User: The target is the PTS EIIA type-2 domain of the Bacillus subtilis transcriptional regulator ManR.

Target sequence: NNTTPFLVFLQQEAEHRYKLIEQLATALFEKGYVDKDYAVHAVMREKMSATNIGSGIAIPHANAKFIKQSAIAIATLKEPLEWGNEKVSLVFMLAVKHEDQTMTKQLFSELSYLSEQPAFVQKLTKETNVMTFLSHLDY

Starting antibody Fv, with heavy (HC) and light (LC) chains each numbered sequentially: VH: QVQLVQSGAEVKKPGASVKVSCKAFGYTFTDYFIHWVRQAPGQGLEWVGWIYPEDGVTNYAQKFQGRVTMTRDTSISTAYMELSRLRSDDTAVYYCARLDIPGDDGKGLGYWGQGTMVTVSS VL: DIQMTQSPSSVSASVGDRVTIACRASQSIFHKLNWYQQRPGKAPQLLIYAAKNLQSGVPSRFSGSGSGTDFTLTINSLQPEDFATYYCQQSISESLTFGGGTKLEIK

A model of the two together, with the target as the first chain:
């Protein structure tokens, strides 16, 4: 795998999904991966329609024009958050530029698999060690 | 009752512009995205773009980028779509539509205006 | 953009028949698929959301299934009022796309 950075935040707490989206987007901004407006636009995108995809997973994102470098921020939650009509405990904030099509296809394929594996996702969300957590995502 | 009421039919010449209005009733206008969808005679549905009335942010389909402008006037709960440099293949019924519930899982466009026929002919 | 392909483009059927319409996405859209019915001369109406859930007021003879890339709309025991064009639409992207439509005609 090449150079796409992952930011990992295990066992997080947030009042609601919009706050978590702001937190993850701010982390990406502080690393220089997205511009300062990414957070507000990611919240706006979520307000249009929820990004929950099944098995307690959500994939918040914003328009690629706000992305400087492709990156993914991953969070697990101590307590699930309301996300559309689902409770979510595993969040992938996707900051992926249009030219990274191969990465996008691979990522959506993995997410599609995970979205059908609720027991596995629940196990992942209990993990407290980042290296162990990441070792499970290659499924 | 949620209702979207559109302006009347328009006949335009190639090269002109048209501005279609969509007045919202029965809900808080600024809370919901307004989508615009068009349908050429005998053809399928084609998404044009959306506007979020609270802050006026827009997103347009690539095909219309540079020719479409979506705006709103929150004081009269009205959204607008303006299409410029009209061509004959812009002849279509133009619909405004609203999501059934904002931020909901998987809900689609539950409320539609009656449509505005725009005819572009020389 | 995510491409939505519907098949067939048209189908002829009789009242009482079971009709199935397919929709395929160019990439996984999970469960984020909606179906619309459009009767001649009318605006489209939301029929099914999130692949399988009937919108309020939709008769139970309509059902949806599928996830990922392949979805179907089924009408059991076709009624005269079901003659219409049916469209699928993905909502995973902030830029929506519709399928090309399937016209249902009476035999």
């Amino acid at each position: 795998n090449n150079t796409t950075p992952f930011l990992v935040f295990l066992q997080q707490e947030a009042e609601h999904r919009y706050k978590l989206i702001e937190q993850l987007a701010t982390a990406l901004f502080e690393k220089g991966y997205v511009d300062k407006d990414y957070a507000v636009h990611a919240v706006m995108r979520e307000k249009m329609s929820a990004t929950n995809i099944g098995s307690g997973i959500a994939i918040p994102h914003a328009n690629a024009k706000f992305i400087k470098q492709s990156a993914i921020a991953i969070a697990t939650l101590k307590e699930p958050l309301e996300w559309g009509n689902e409770k979510v405990s595993l969040v992938f904030m996707l900051a992926v530029k249009h030219e990274d099509q191969t990465m996008t296809k691979q990522l959506f394929s993995e997410l599609s698999y995970l979205s059908e594996q609720p027991a596995f996702v629940q196990k992942l969300t209990k993990e407290t060690n980042v290296m162990t957590f990441l070792s499970h995502l290659d499924y | 009752q949620v209702q979207l009421v559109q302006s009347g039919a328009e006949v335009k010449k190639p090269g002109a512009s048209v501005k279609v209005s969509c007045k919202a009733f029965g809900y808080t206008f600024t809370d919901y995205f307004i989508h615009w969808v068009r349908q050429a005679p005998g053809q399928g549905l084609e998404w044009v773009g959306w506007i979020y009335p609270e802050d006026g942010v827009t997103n347009y389909a690539q095909k219309f980028q540079g020719r479409v402008t979506m705006t709103r006037d929150t004081s009269i709960s009205t959204a607008y779509m303006e299409l410029s440099r009209l061509r004959s293949d812009d002849t279509a019924v133009y619909y405004c539509a609203r999501l059934d519930i904002p931020g909901d899982d998987g809900k689609g466009l539950g409320y539609w205006g009656q449509g505005t026929m725009v005819t572009v002919s020389s | 953009d995510i491409q939505m392909t519907q098949s067939p483009s048209s189908v002829s059927a009789s009242v009482g028949d079971r009709v199935t319409i397919a929709c395929r996405a160019s990439q996984s859209i999970f469960h984020k698929l909606n179906w619309y019915q459009q009767r001649p001369g009318k605006a489209p109406q939301l029929l099914i959301y999130a692949a399988k859930n009937l919108q309020s007021g939709v008769p139970s003879r309509f059902s949806g299934s599928g996830s990922g890339t392949d979805f179907t709309l089924t009408i059991n025991s076709l009624q005269p009022e079901d003659f219409a064009t049916y469209y699928c639409q993905q909502s995973i992207s902030e830029s929506l796309t519709f399928g090309g439509g399937t016209k249902l005609e009476i035999k």

All structures and binding effects here are computational predictions, not experimental measurements.

What happens with HC aspartate 104 to asparagine and LC glutamate 94 to aspartate?

Advisor: HC Asp104 shares a backbone hydrogen bond with target Ala50, while LC Glu94 touches target Met48 and hydrogen-bonds to Asn63. The design probably scores below the start, which remains the reference. HC Asn104 bonds to target Arg17 and Gly84 instead, and LC Asp94 rests on target Arg45. These contacts may not repay those lost.

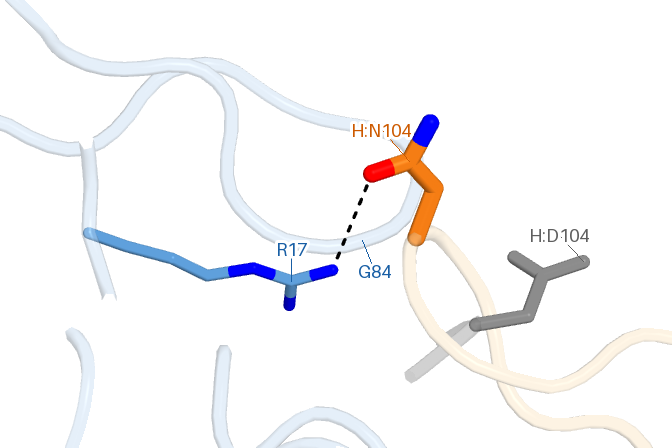
HC aspartate 104 to asparagine, with the old side chain overlaid in gray, the new in orange, and target Arg17 and Gly84 in blue. Each close-up shows one of several predicted models, with close polar atoms joined by dashes; the text counts only contacts that most of the models share.

User: What about HC valine 57 to isoleucine and HC isoleucine 101 to tyrosine?

Advisor: HC Val57 lies against target Met44, and HC Ile101 has no consistent partner. The design scores level with the reference and is dropped. HC Ile57 keeps that contact, while HC Tyr101 hydrogen-bonds to the backbone of target Lys47 and Met48. Lost backbone bonds from HC Gly103 and Asp104 may cancel the gain.

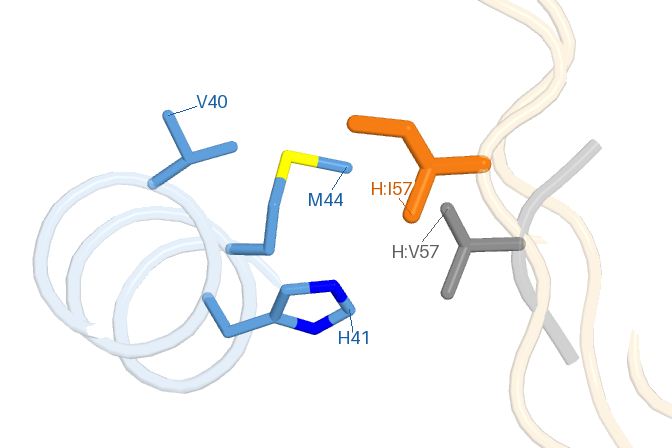
HC valine 57 to isoleucine, beside target Val40, His41 and Met44.

User: And HC valine 57 to isoleucine with HC aspartate 55 to asparagine?

Advisor: Both original residues meet target Met44, HC Asp55 only faintly. The calculation slightly favors this design, making it the reference. The replacements make much the same contacts, so these do not explain the gain. Elsewhere, LC Ile92 picks up target Ile59 and His61.

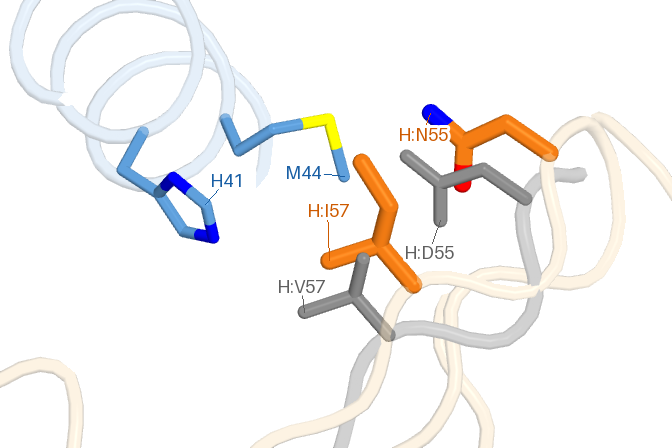
HC valine 57 to isoleucine and aspartate 55 to asparagine, near target His41 and Met44.

User: How about HC proline 102 to aspartate and LC histidine 31 to phenylalanine?

Advisor: HC Pro102 grazes target Lys47 and Met48, and LC His31 contacts target Ile53. Predicted stability is about unchanged, so the reference stays. LC Phe31 covers target Asn52 and Ile53, while HC Asp102 finds no lasting contact. HC Asp104 gains a salt bridge to target Arg17, perhaps offset by the loop's lost bonds to target Lys47 and Ala50.

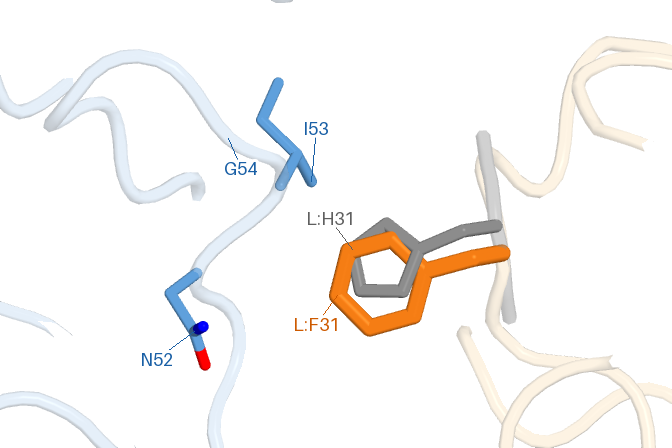
LC histidine 31 to phenylalanine, beside target Asn52, Ile53 and Gly54.

User: What of HC asparagine 59 to tyrosine and LC histidine 31 to tryptophan?

Advisor: HC Asn59 just reaches target Asn63, and LC His31 sits on target Ile53. The calculation shows no real preference, and neither mutation is kept. HC Tyr59 hydrogen-bonds to target Asn63, and LC Trp31 spans target Asn52, Ile53 and Gly54. Backbone bonds to target Lys47 and Ala50 again disappear, possibly balancing the wider coverage.

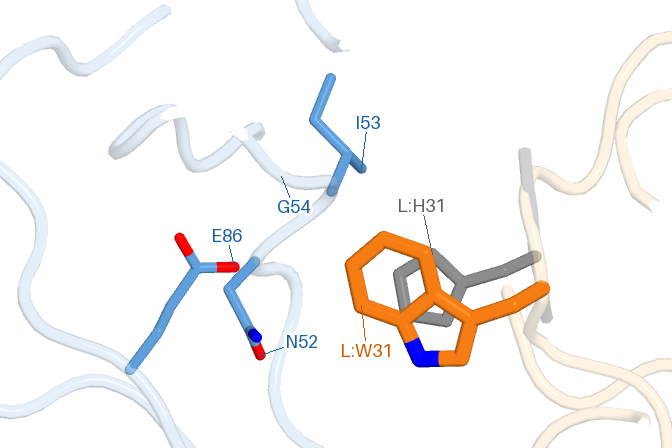
LC histidine 31 to tryptophan, near target Asn52, Ile53, Gly54 and Glu86.

User: What do HC glycine 106 to alanine and LC glutamate 94 to aspartate do?

Advisor: HC Gly106 brushes target Ser49, and LC Glu94 now lies against target Arg45 and Asn63. The pair is predicted to stabilize the complex and gives the new reference. HC Ala106 packs against target Ser49, while LC Asp94 adds target Ala62 and a hydrogen bond to the Asn63 backbone. The shorter acid may fit well here, but it lacks that bond in the first design, so any benefit seems to depend on context.

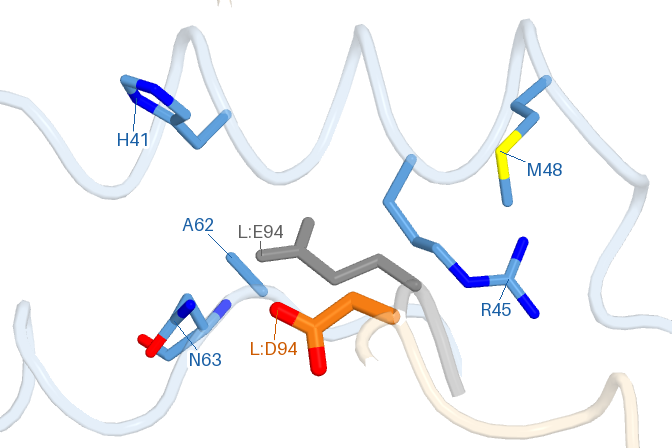
LC glutamate 94 to aspartate, near target Arg45, Ala62 and Asn63.

User: And LC glutamine 27 to asparagine with LC phenylalanine 30 to glutamate?

Advisor: LC Gln27 skims target Thr104, Lys105 and Phe108, while LC Phe30 nestles among target Ile53, Ile59, Phe108, Leu111 and Ser112. The design scores far below the reference and is discarded. Its binding geometry is too uncertain to assign contacts. Replacing an aromatic ring with a charge in a hydrophobic patch is the likely cause, although the mutations are not tested separately.

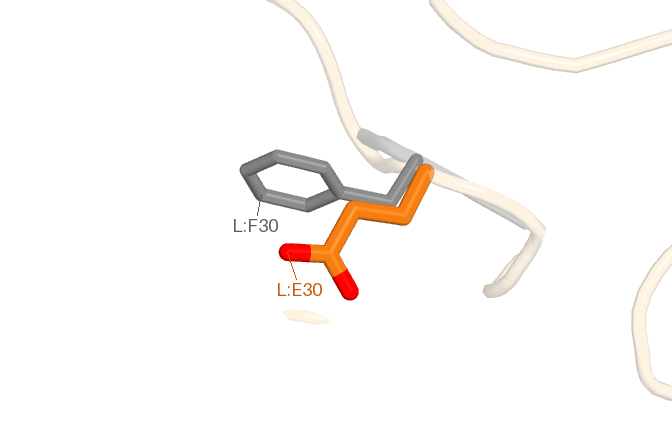
LC phenylalanine 30 to glutamate, with the old binder overlaid on the new pose and no target residue near enough to draw.

User: What about HC alanine 106 to glycine and LC serine 91 to isoleucine?

Advisor: HC Ala106 touches target Ser49, and the LC Ser91 backbone hydrogen-bonds to target Arg45. This design scores above the reference and replaces it. LC Ile91 keeps the bond and packs against target Met48 and Ser49, while the restored HC Gly106 has no regular contact. The branched hydrophobic side chain plausibly takes over the alanine's packing and extends it.

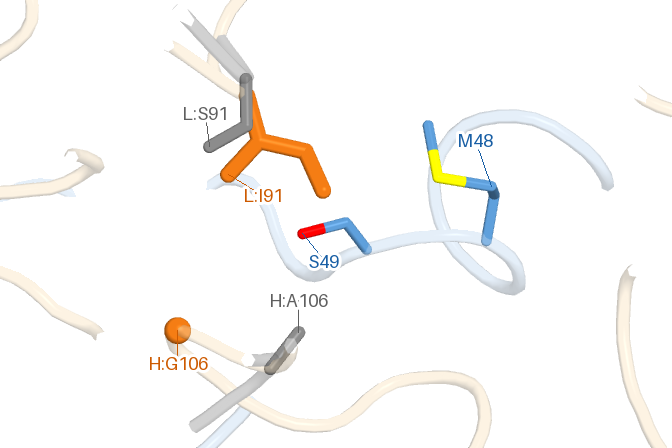
LC serine 91 to isoleucine and HC alanine 106 to glycine, with target Met48 and Ser49.

User: How do HC glutamate 54 to aspartate and HC aspartate 104 to asparagine fare?

Advisor: HC Glu54 has no persistent contact, and HC Asp104 bonds to target Ala50, backbone to backbone. The predicted effect is neutral, leaving the reference in place. HC Asp54 stays unengaged and HC Asn104 retains the bond, which suggests neither side chain change matters much here.

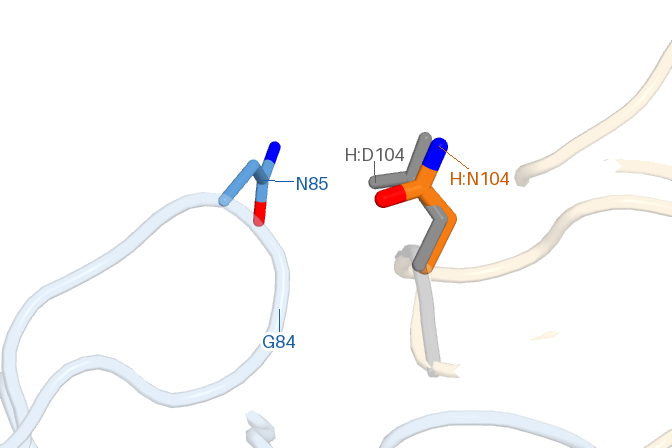
HC aspartate 104 to asparagine, near target Gly84 and Asn85.

User: And HC aspartate 105 to arginine with LC aspartate 94 to glutamine?

Advisor: HC Asp105 hydrogen-bonds to target Asn52 and touches Asn85. LC Asp94 contacts target Ala62 and bonds to the Asn63 backbone. The design roughly ties with the reference, which stays. Both hydrogen bonds vanish, and HC Arg105 hardly reaches the target. LC Gln94 may compensate by spreading across target Arg45, His61, Ala62 and Asn63.

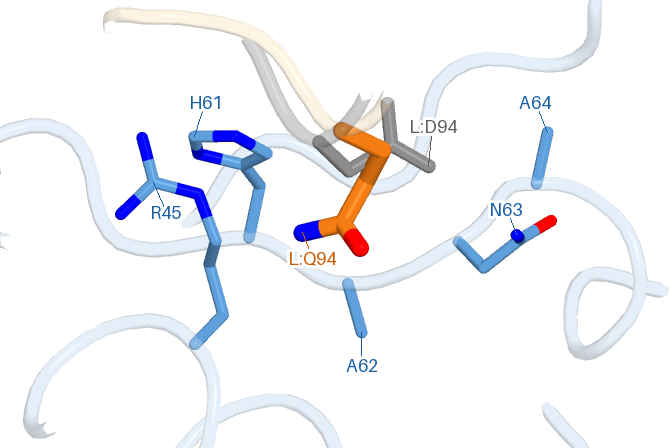
LC aspartate 94 to glutamine, beside target Arg45, His61, Ala62 and Asn63.

User: What follows from HC lysine 107 to tyrosine and LC serine 28 to phenylalanine?

Advisor: HC Lys107 hydrogen-bonds to the backbone of target Lys47, and LC Ser28 to target Ser112. The pair is predicted to destabilize the complex and is dropped. HC Tyr107 lies along target Met48, Ser49 and Ala50. LC Phe28 meets target Ser112 and Phe108, while LC Phe30 loses the latter. The added packing apparently cannot replace the polar bonds.

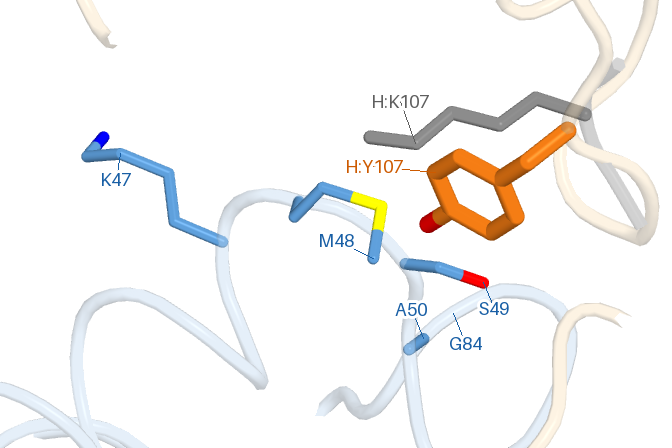
HC lysine 107 to tyrosine, near target Lys47, Met48, Ser49 and Ala50.

User: What about HC proline 102 to aspartate with LC aspartate 94 to threonine?

Advisor: HC Pro102 lightly contacts target Lys47, and LC Asp94 engages target Ala62 and Asn63. The design scores about even and is not kept. HC Asp102 grazes target Asn85. LC Thr94 loses the backbone bond but keeps the packing and adds target Arg45, suggesting that an acid is optional here.

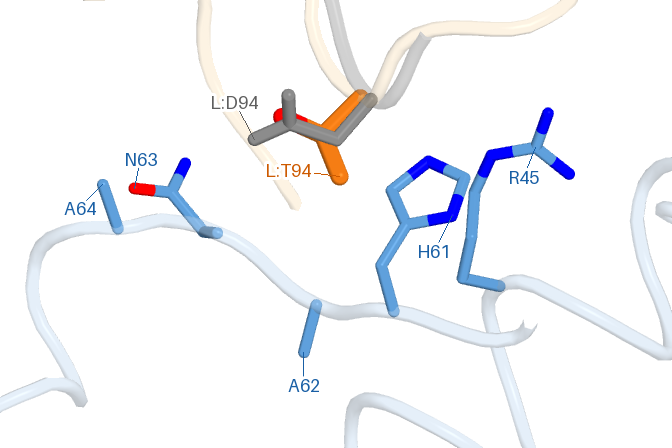
LC aspartate 94 to threonine, beside target Arg45, Ala62 and Asn63.

User: And HC phenylalanine 33 to glutamine with HC asparagine 55 to methionine?

Advisor: HC Phe33 presses against target Met44, Lys47 and Met48, while HC Asn55 only skims Met44. The calculation disfavors this design, so the reference holds. HC Gln33 bonds to the target Met44 backbone and touches Met48, and HC Met55 reaches target Val40 and Met44. However, HC Tyr52 and Ile57 lose contacts, so the ring may help organize packing on this helix.

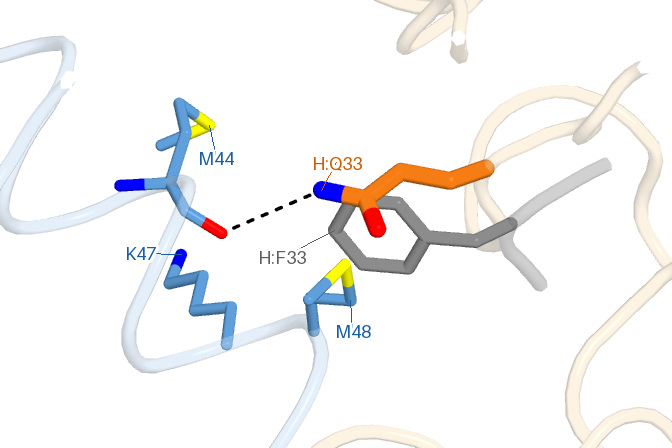
HC phenylalanine 33 to glutamine, with target Met44, Lys47 and Met48.

User: How about HC glycine 103 to methionine and LC histidine 31 to glutamine?

Advisor: The HC Gly103 backbone bonds to target Arg17 and Lys47, and LC His31 touches target Ile53. Predicted stability hardly moves, and the reference is retained. HC Met103 trades those bonds for packing against target Tyr18, while LC Gln31 disengages. New packing, including HC Trp50 on target Met44, may make up the difference.

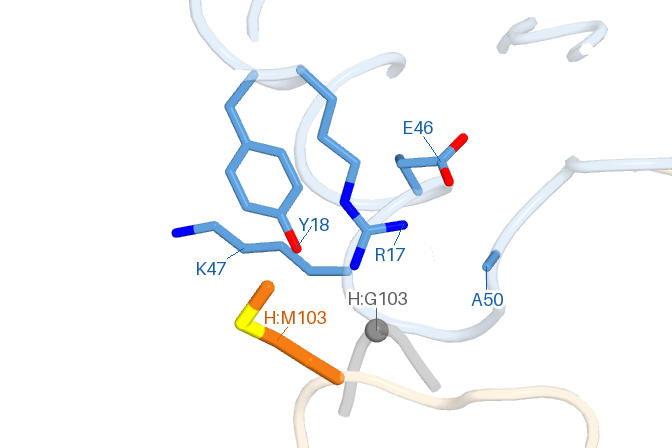
HC glycine 103 to methionine, near target Arg17, Tyr18 and Lys47.

User: What happens with HC glycine 103 to leucine and LC serine 28 to tyrosine?

Advisor: HC Gly103 has those same backbone bonds, and LC Ser28 bonds to target Ser112. The design is probably disfavored and is not carried forward. HC Leu103 rests on target Lys47, and LC Tyr28 on target Phe108, Ser109 and Ser112. Both give up hydrogen bonds. Since methionine appears tolerated at HC 103, the ring at LC 28 is the likelier liability.

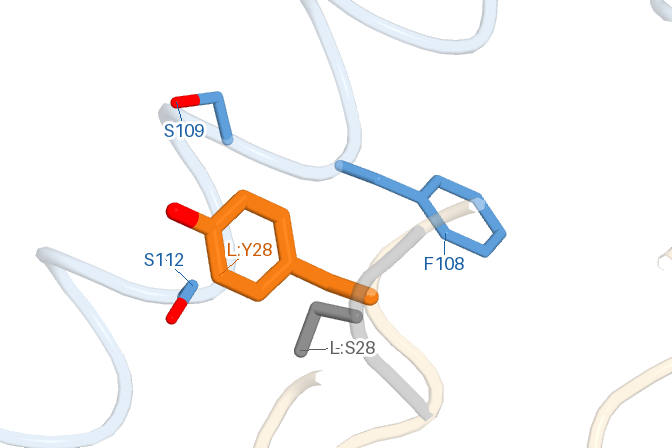
LC serine 28 to tyrosine, beside target Phe108, Ser109 and Ser112.

User: Which design is best overall, and what does this target want?

Advisor: The best carries HC aspartate 55 to asparagine, HC valine 57 to isoleucine, LC serine 91 to isoleucine and LC glutamate 94 to aspartate. It scores far above the start, with a confidently predicted interface.

Its sequence: VH: QVQLVQSGAEVKKPGASVKVSCKAFGYTFTDYFIHWVRQAPGQGLEWVGWIYPENGITNYAQKFQGRVTMTRDTSISTAYMELSRLRSDDTAVYYCARLDIPGDDGKGLGYWGQGTMVTVSS VL: DIQMTQSPSSVSASVGDRVTIACRASQSIFHKLNWYQQRPGKAPQLLIYAAKNLQSGVPSRFSGSGSGTDFTLTINSLQPEDFATYYCQQIISDSLTFGGGTKLEIK

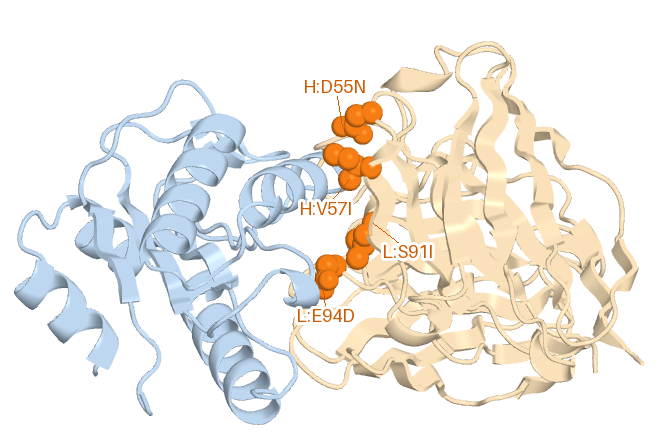
The whole final complex, with the target pale blue, the binder pale orange and side chains that differ from the start as orange spheres.

The predictions favor hydrophobic cover on two patches. Target Met44 and Met48 take the rings of HC Phe33, Trp50 and Tyr52, supported by aliphatic HC Ile57, HC Leu99 and LC Ile91. The patch around target Ile53, Ile59, Phe108 and Leu111 takes aromatic LC Phe30.

Around these, they favor hydrogen bonds from small LC Ser28 to target Ser112, and from HC Lys107 and LC Lys32 to the target backbone. Aspartate suits LC 94, though glutamine and threonine appear tolerated, and larger rings at LC 31 bring no evident gain.

Because the mutations come in pairs, individual roles remain inferences. With that caution, the predictions argue against a charge at LC 30, a polar replacement for HC Phe33, and bulky aromatics at LC 28 or HC 107.